An arginine on one of the target's helices lies against both a leucine and a tyrosine of the starting binder. The target is a Pseudomonas phage tail assembly chaperone, possibly just one domain of it, and the binder is a 67-residue minibinder.

Target: MKFFYCFDTASWYSREYNTEIPEGAVEVDQELRERLLAGVGVDTVIVKGAGGMPTIGPRPPASDDQLMARERAWRDSNLSDTDALVTRHRDELEMAMATTLSGDQYVQLLGYRNLLRTWPESPGFPAQDQRPGAPGWLLAVPSSAVE

Starting binder: QIEFLSFSQFIKILKKHDSAQKVLDEFKELGYSVDDVIFYYIQAQKETGKAKDEELDKLIKEILKER

Every structure and binding effect described here is computed, not measured. Each mutant alters the working design, the best binder so far.

## Mutant 1

What does L30V/Y32E/D36E do?

Prediction: It ranks worse, with no reliable pose. Binder L30 (helix 2) and Y32 (the following loop) had packed against target R70, and D36 (helix 3) had formed a salt bridge with target R59. Reshaping all three may cost too much support.

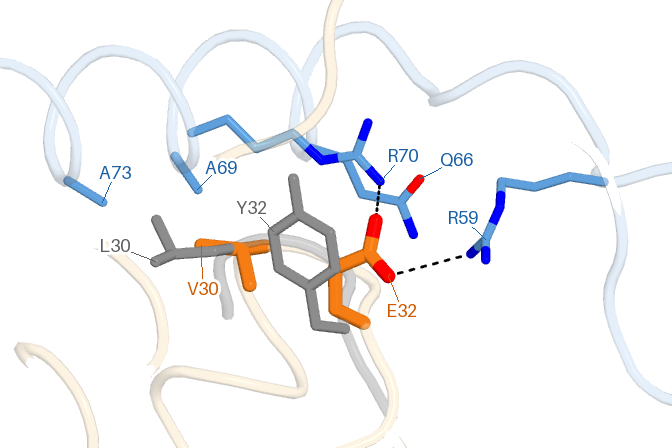
L30V and Y32E near target A69 and R70, with old side chains gray, new ones orange and target residues blue. Only one of the repeated predictions is pictured each time, with dashes for its possible hydrogen bonds; the text counts only contacts that most of the models share.

## Mutant 2

How does D35E/D36E/F39I, all in helix 3, fare?

Prediction: The modelled interaction gets weaker, and the pose is uncertain. Binder D35 had hydrogen-bonded to target W12, while F39 covered target V40, G41 and V42. Longer acids and a lost ring may fit poorly.

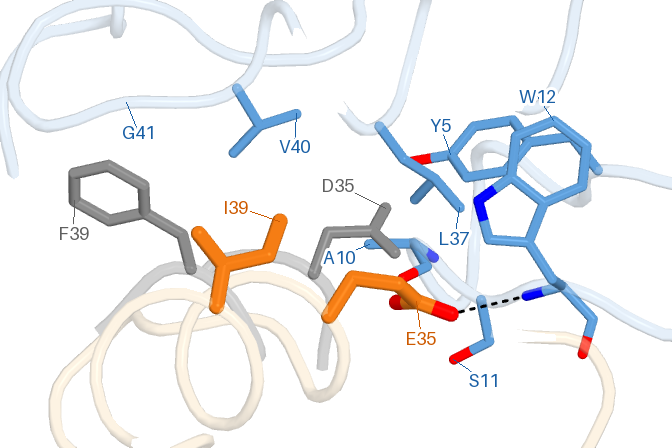
D35E and F39I near target W12, V40 and G41.

## Mutant 3

What follows from Q1E/L30I/D35F?

Prediction: The mutant ranks worse and cannot be placed confidently. Binder Q1 had no steady contact, but phenylalanine cannot replace D35's hydrogen bond, and isoleucine branches differently from L30.

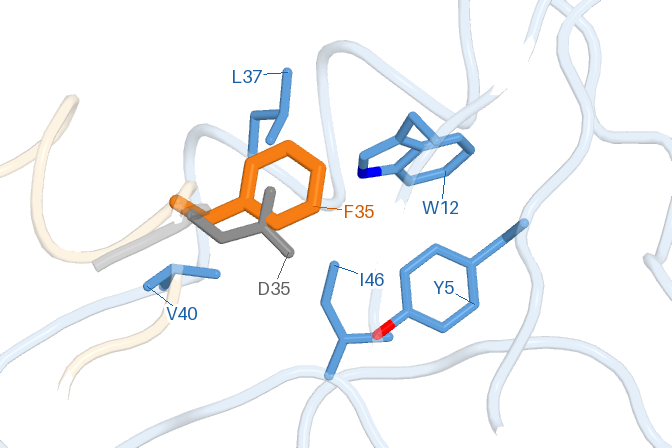
D35F overlaid on the earlier pose, near target W12 and V40.

## Mutant 4

Does A51P, in a binder loop, matter?

Prediction: The ranking is about the same. Neither residue steadily touches the target, and the change is not kept.

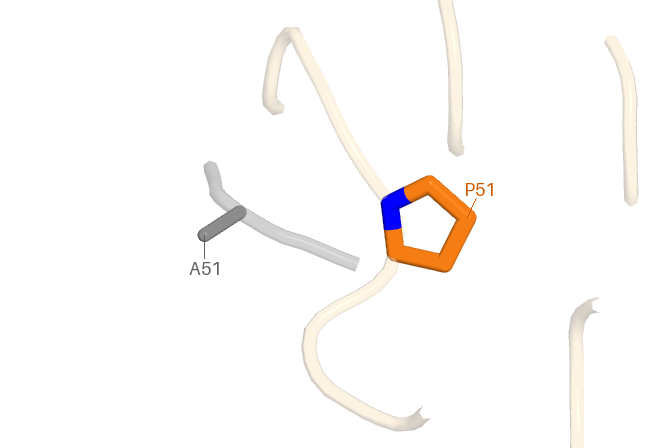
A51P, with the old binder overlaid on the new pose and no target residue close enough to draw.

## Mutant 5

How does F4L/G31M/D36N compare?

Prediction: It ranks worse, without a dependable pose. Binder loop residues F4 and G31 had little contact. Asparagine lacks the charge that paired D36 with target R59, one possible cause.

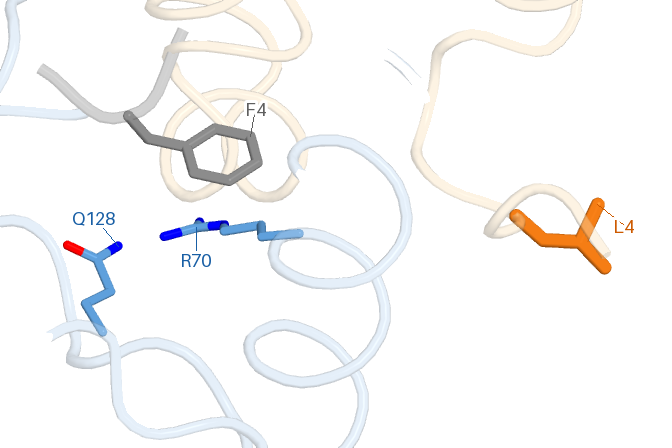
F4L overlaid on the earlier pose, near target R70 and Q128.

## Mutant 6

What happens with Q1Y/D35Y/R67Y?

Prediction: The modelled interaction weakens, and no clear pose emerges. The binder's terminal R67 had only grazed target S11, W12 and R33. Tyrosine may be too bulky for D35's place beside target W12.

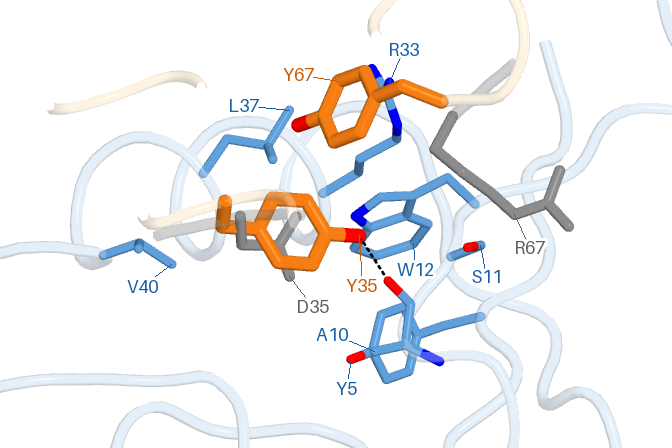
D35Y and R67Y near target S11, W12 and R33.

## Mutant 7

Where does F4E/D35V/D36V rank?

Prediction: It ranks worse, its placement unresolved. Valines can supply neither the hydrogen bond to target W12 nor the salt bridge to target R59, which plausibly contributes.

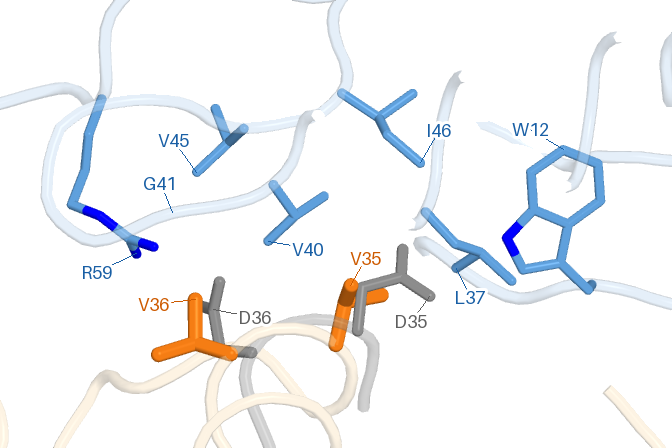
D35V and D36V overlaid on the earlier pose, near target W12 and R59.

## Mutant 8

What about E29A/G31S/Y32E, at the end of helix 2 and just beyond?

Prediction: The modelled interaction is weaker, with no trustworthy pose. Binder E29 and G31 had only brushed the target, so suspicion falls on losing Y32's ring against target R70.

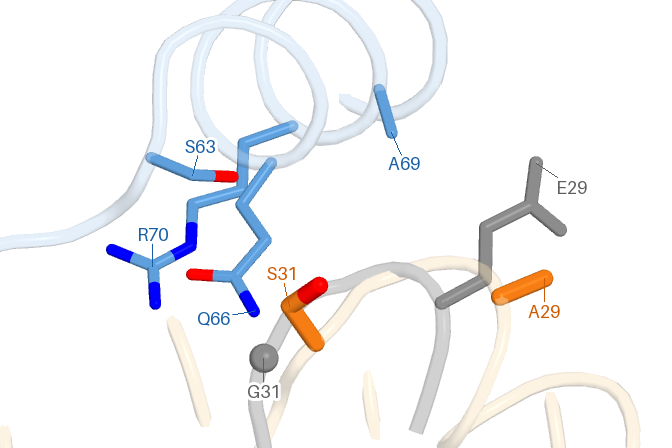
E29A and G31S overlaid on the earlier pose, near target Q66, A69 and R70.

## Mutant 9

How does E29R/F39Y/R67T perform?

Prediction: It ranks worse and finds no convincing pose. Of these binder residues, only F39 had packed firmly, and an added hydroxyl may not suit the target's valines.

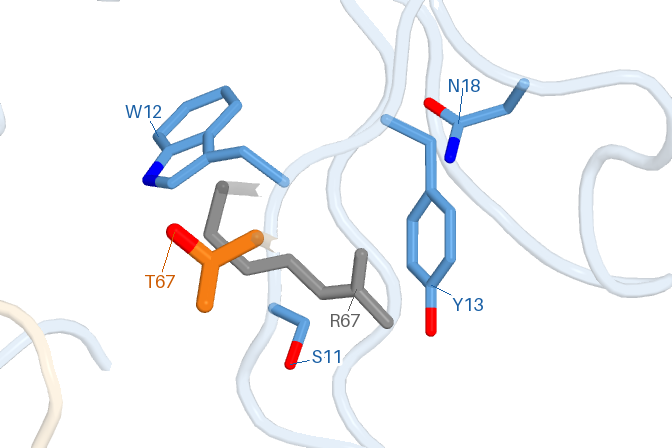
R67T overlaid on the earlier pose, near target S11, W12 and Y13.

## Mutant 10

What is the effect of Q1N/L30I/D35L?

Prediction: The ranking is worse, the pose doubtful. Leucine approximates aspartate's shape but cannot hydrogen-bond to target W12. The accompanying changes prevent assigning blame.

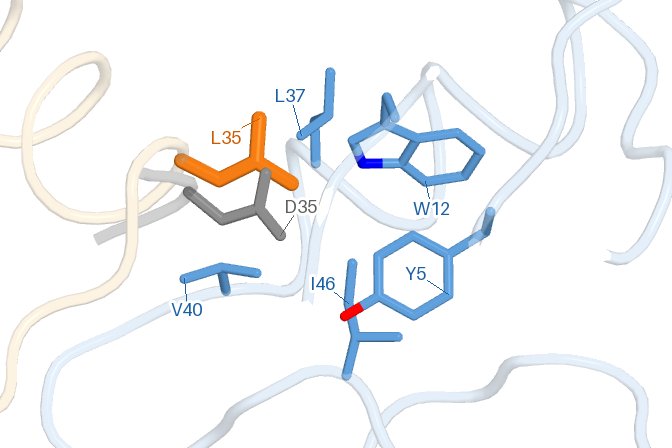
D35L overlaid on the earlier pose, near target W12 and V40.

## Mutant 11

What does V34Q, in helix 3, do alone?

Prediction: The modelled interaction gets stronger. Valine had no steady contact, whereas the longer, polar glutamine packs on target S11 and hydrogen-bonds to the backbone of target W12. Binder Y32 also gains a hydrogen bond to target R70, and binder I38 packs on target L37. This becomes the working design.

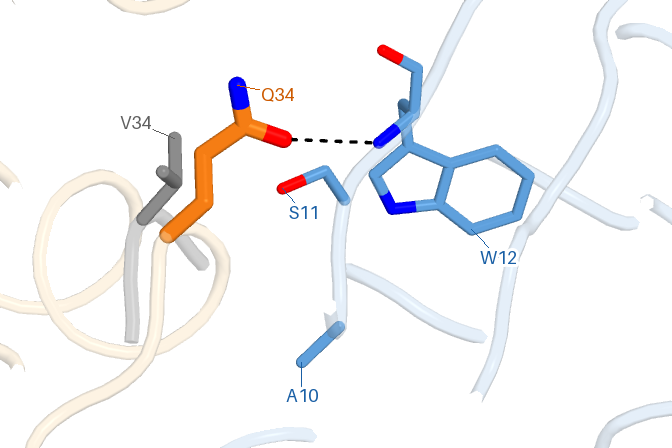
V34Q near target A10, S11 and W12.

## Mutant 12

How does K12I/L30V/F39Q compare?

Prediction: It ranks worse. In binder helix 1, I12 still packs on target S77 but lacks lysine's hydrogen bonds there and its salt bridge to target D81. V30 keeps leucine's contacts, while Q39 only skims the nonpolar patch that F39 covered. The pose shifts, and binder Y32 loses target R70 as binder F4 and L5 move against it.

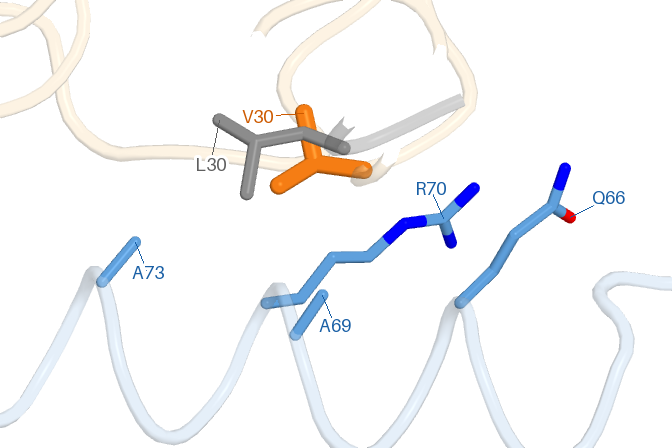
L30V near target A69 and R70.

## Mutant 13

What comes of F7K/D35N/E66L?

Prediction: The mutant ranks better and becomes the working design. Binder N35 retains the hydrogen bonds that D35 was making to target Y5 and W12, suggesting that they need no charge. Binder positions 7 and 66 make no steady contact before or after. Elsewhere, binder K16 gains a salt bridge to target D76, and binder R67 packs on target Y13. No single change can be credited.

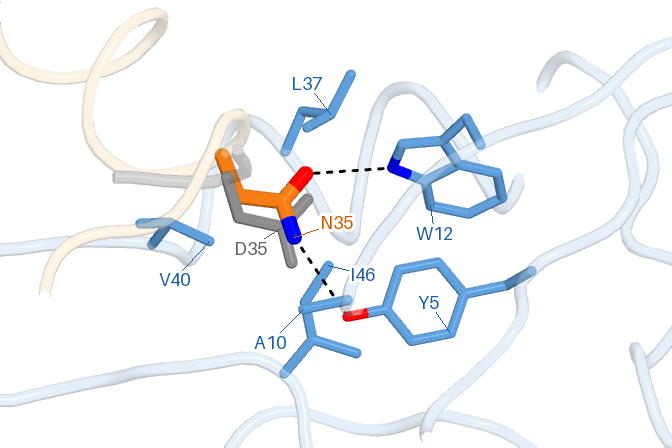
D35N near target Y5, W12 and V40.

## Mutant 14

How does E29K/F39L/R67Q fare?

Prediction: The modelled interaction gets weaker. Binder position 29 stays peripheral, but L39 reaches only V40 of the target patch. Q67 keeps packing on target Y13, yet loses arginine's hydrogen bonds to it and to the W12 backbone. Both shorter side chains may lack reach. Binder K16's salt bridge and N35's bond to target Y5 also disappear.

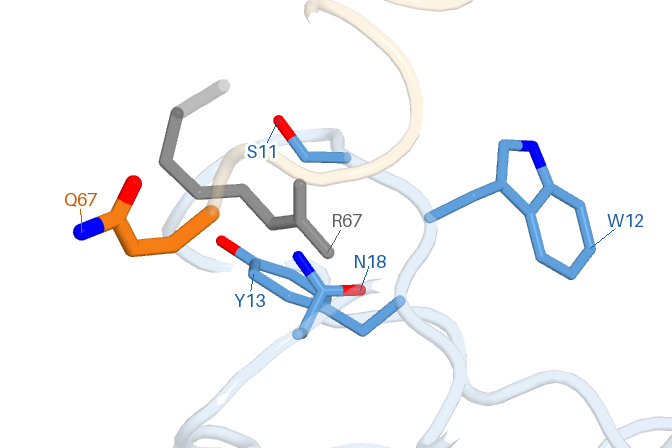
R67Q near target S11, W12 and Y13.

## Mutant 15

What does K12H do by itself?

Prediction: The ranking is essentially unchanged, so the working design stays. Histidine packs on target D76 and S77, giving up lysine's hydrogen bonds to S77 and salt bridge to D81. Binder S8 now hydrogen-bonds to target D81, perhaps compensating.

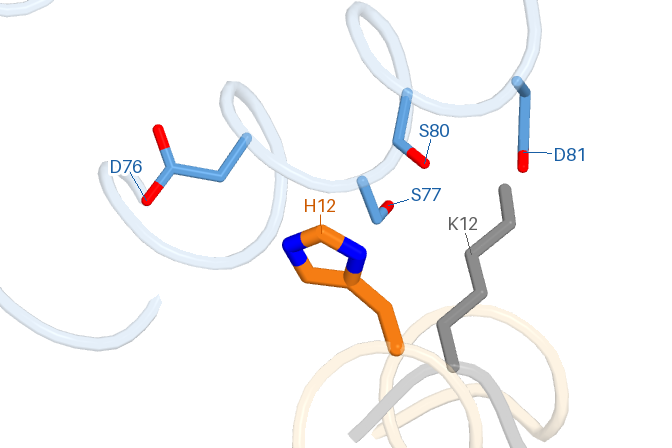
K12H near target D76, S77 and D81.

## Mutant 16

And Q9T/K12H/Q43K?

Prediction: The modelled interaction gets stronger, and all three changes are kept. In binder helix 1, Q9 had scarcely met target W74 and S77, whereas compact T9 packs on target A73 and S77 and hydrogen-bonds to S77. H12 packs as in mutant 15, position 43 remains without steady contact, and binder Q34 gains a hydrogen bond to target S11. Since K12H alone was neutral, T9 is a plausible contributor, though it is not tested separately.

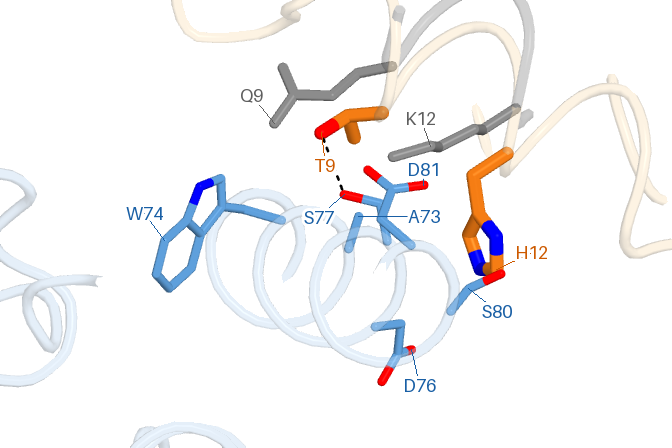
Q9T and K12H near target A73, D76 and S77.

## Mutant 17

Where does I13L/L30V/R67E rank?

Prediction: It ranks far worse. Binder L13, in helix 1, packs more fully on target A73, and V30 preserves leucine's contacts. E67, however, loses arginine's hold on target S11, W12 and Y13 and merely grazes target N18, making this shorter, oppositely charged residue the likeliest cause. Binder T9, K16 and Q34 also lose their bonds to target S77, D76 and S11, respectively.

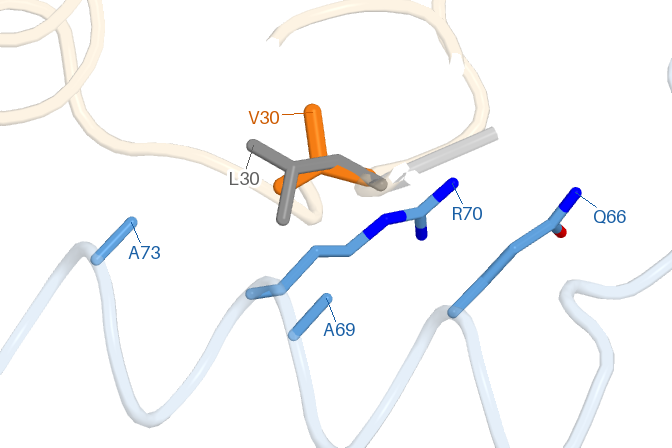
L30V near target A69, R70 and A73.

## Mutant 18

What does T9Q/L30Q/F39V do?

Prediction: The modelled interaction weakens. Binder Q9 packs on target W74 and S77 without threonine's hydrogen bond, and Q30 keeps leucine's contacts. The smaller V39 touches target L37 and V40 but leaves G41 and V42. Binder N35 also loses its bond to target Y5. These losses may add up.

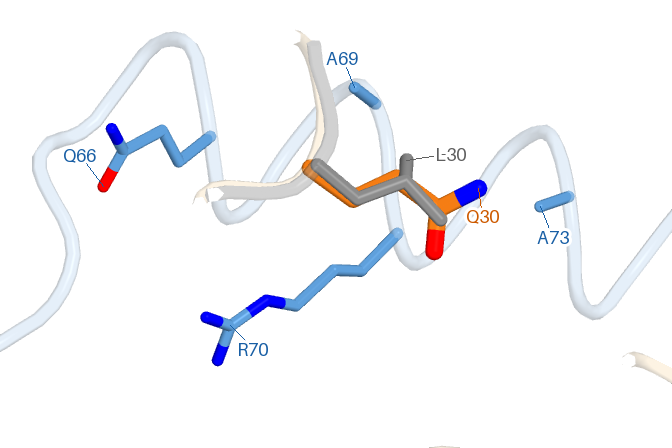
L30Q near target A69 and R70.

## What this target wants

The best design is mutant 16, which carries F7K/Q9T/K12H/V34Q/D35N/Q43K/E66L. It ranks far better than the start and has a confidently predicted interface.

Final binder: QIEFLSKSTFIHILKKHDSAQKVLDEFKELGYSQNDVIFYYIKAQKETGKAKDEELDKLIKEILKLR

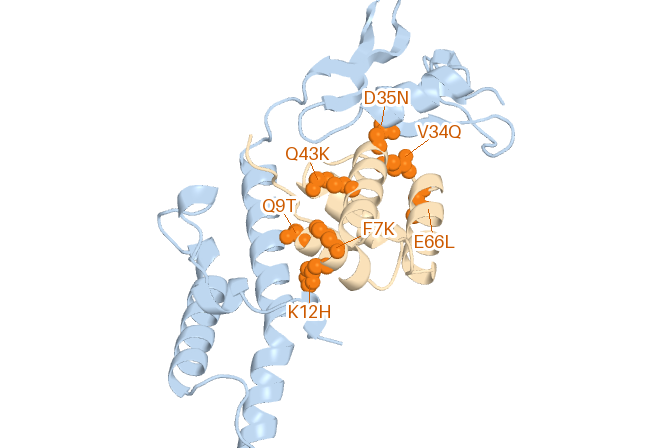
The final complex, with the target pale blue, the binder pale orange and side chains that differ from the start as orange spheres.

Along the target strand holding S11, W12 and Y13, the predictions favor hydrogen-bonding side chains: glutamine at binder position 34, asparagine or aspartate at 35, and a long arginine at 67. They favor phenylalanine at 39 over target V40, G41 and V42, with binder I38 against target L37 and binder D36 paired with target R59.

Against the target helix, they favor binder L30 and Y32 around target R70, threonine at 9 and histidine or lysine at 12 beside target S77, and lysine at 16 opposite target D76.

They disfavor nonpolar or larger residues at binder position 35, an acid at 32 or 67, and replacing L30, D36 or F39. These cautions all come from combined changes, so only V34Q has a predicted benefit shown in isolation.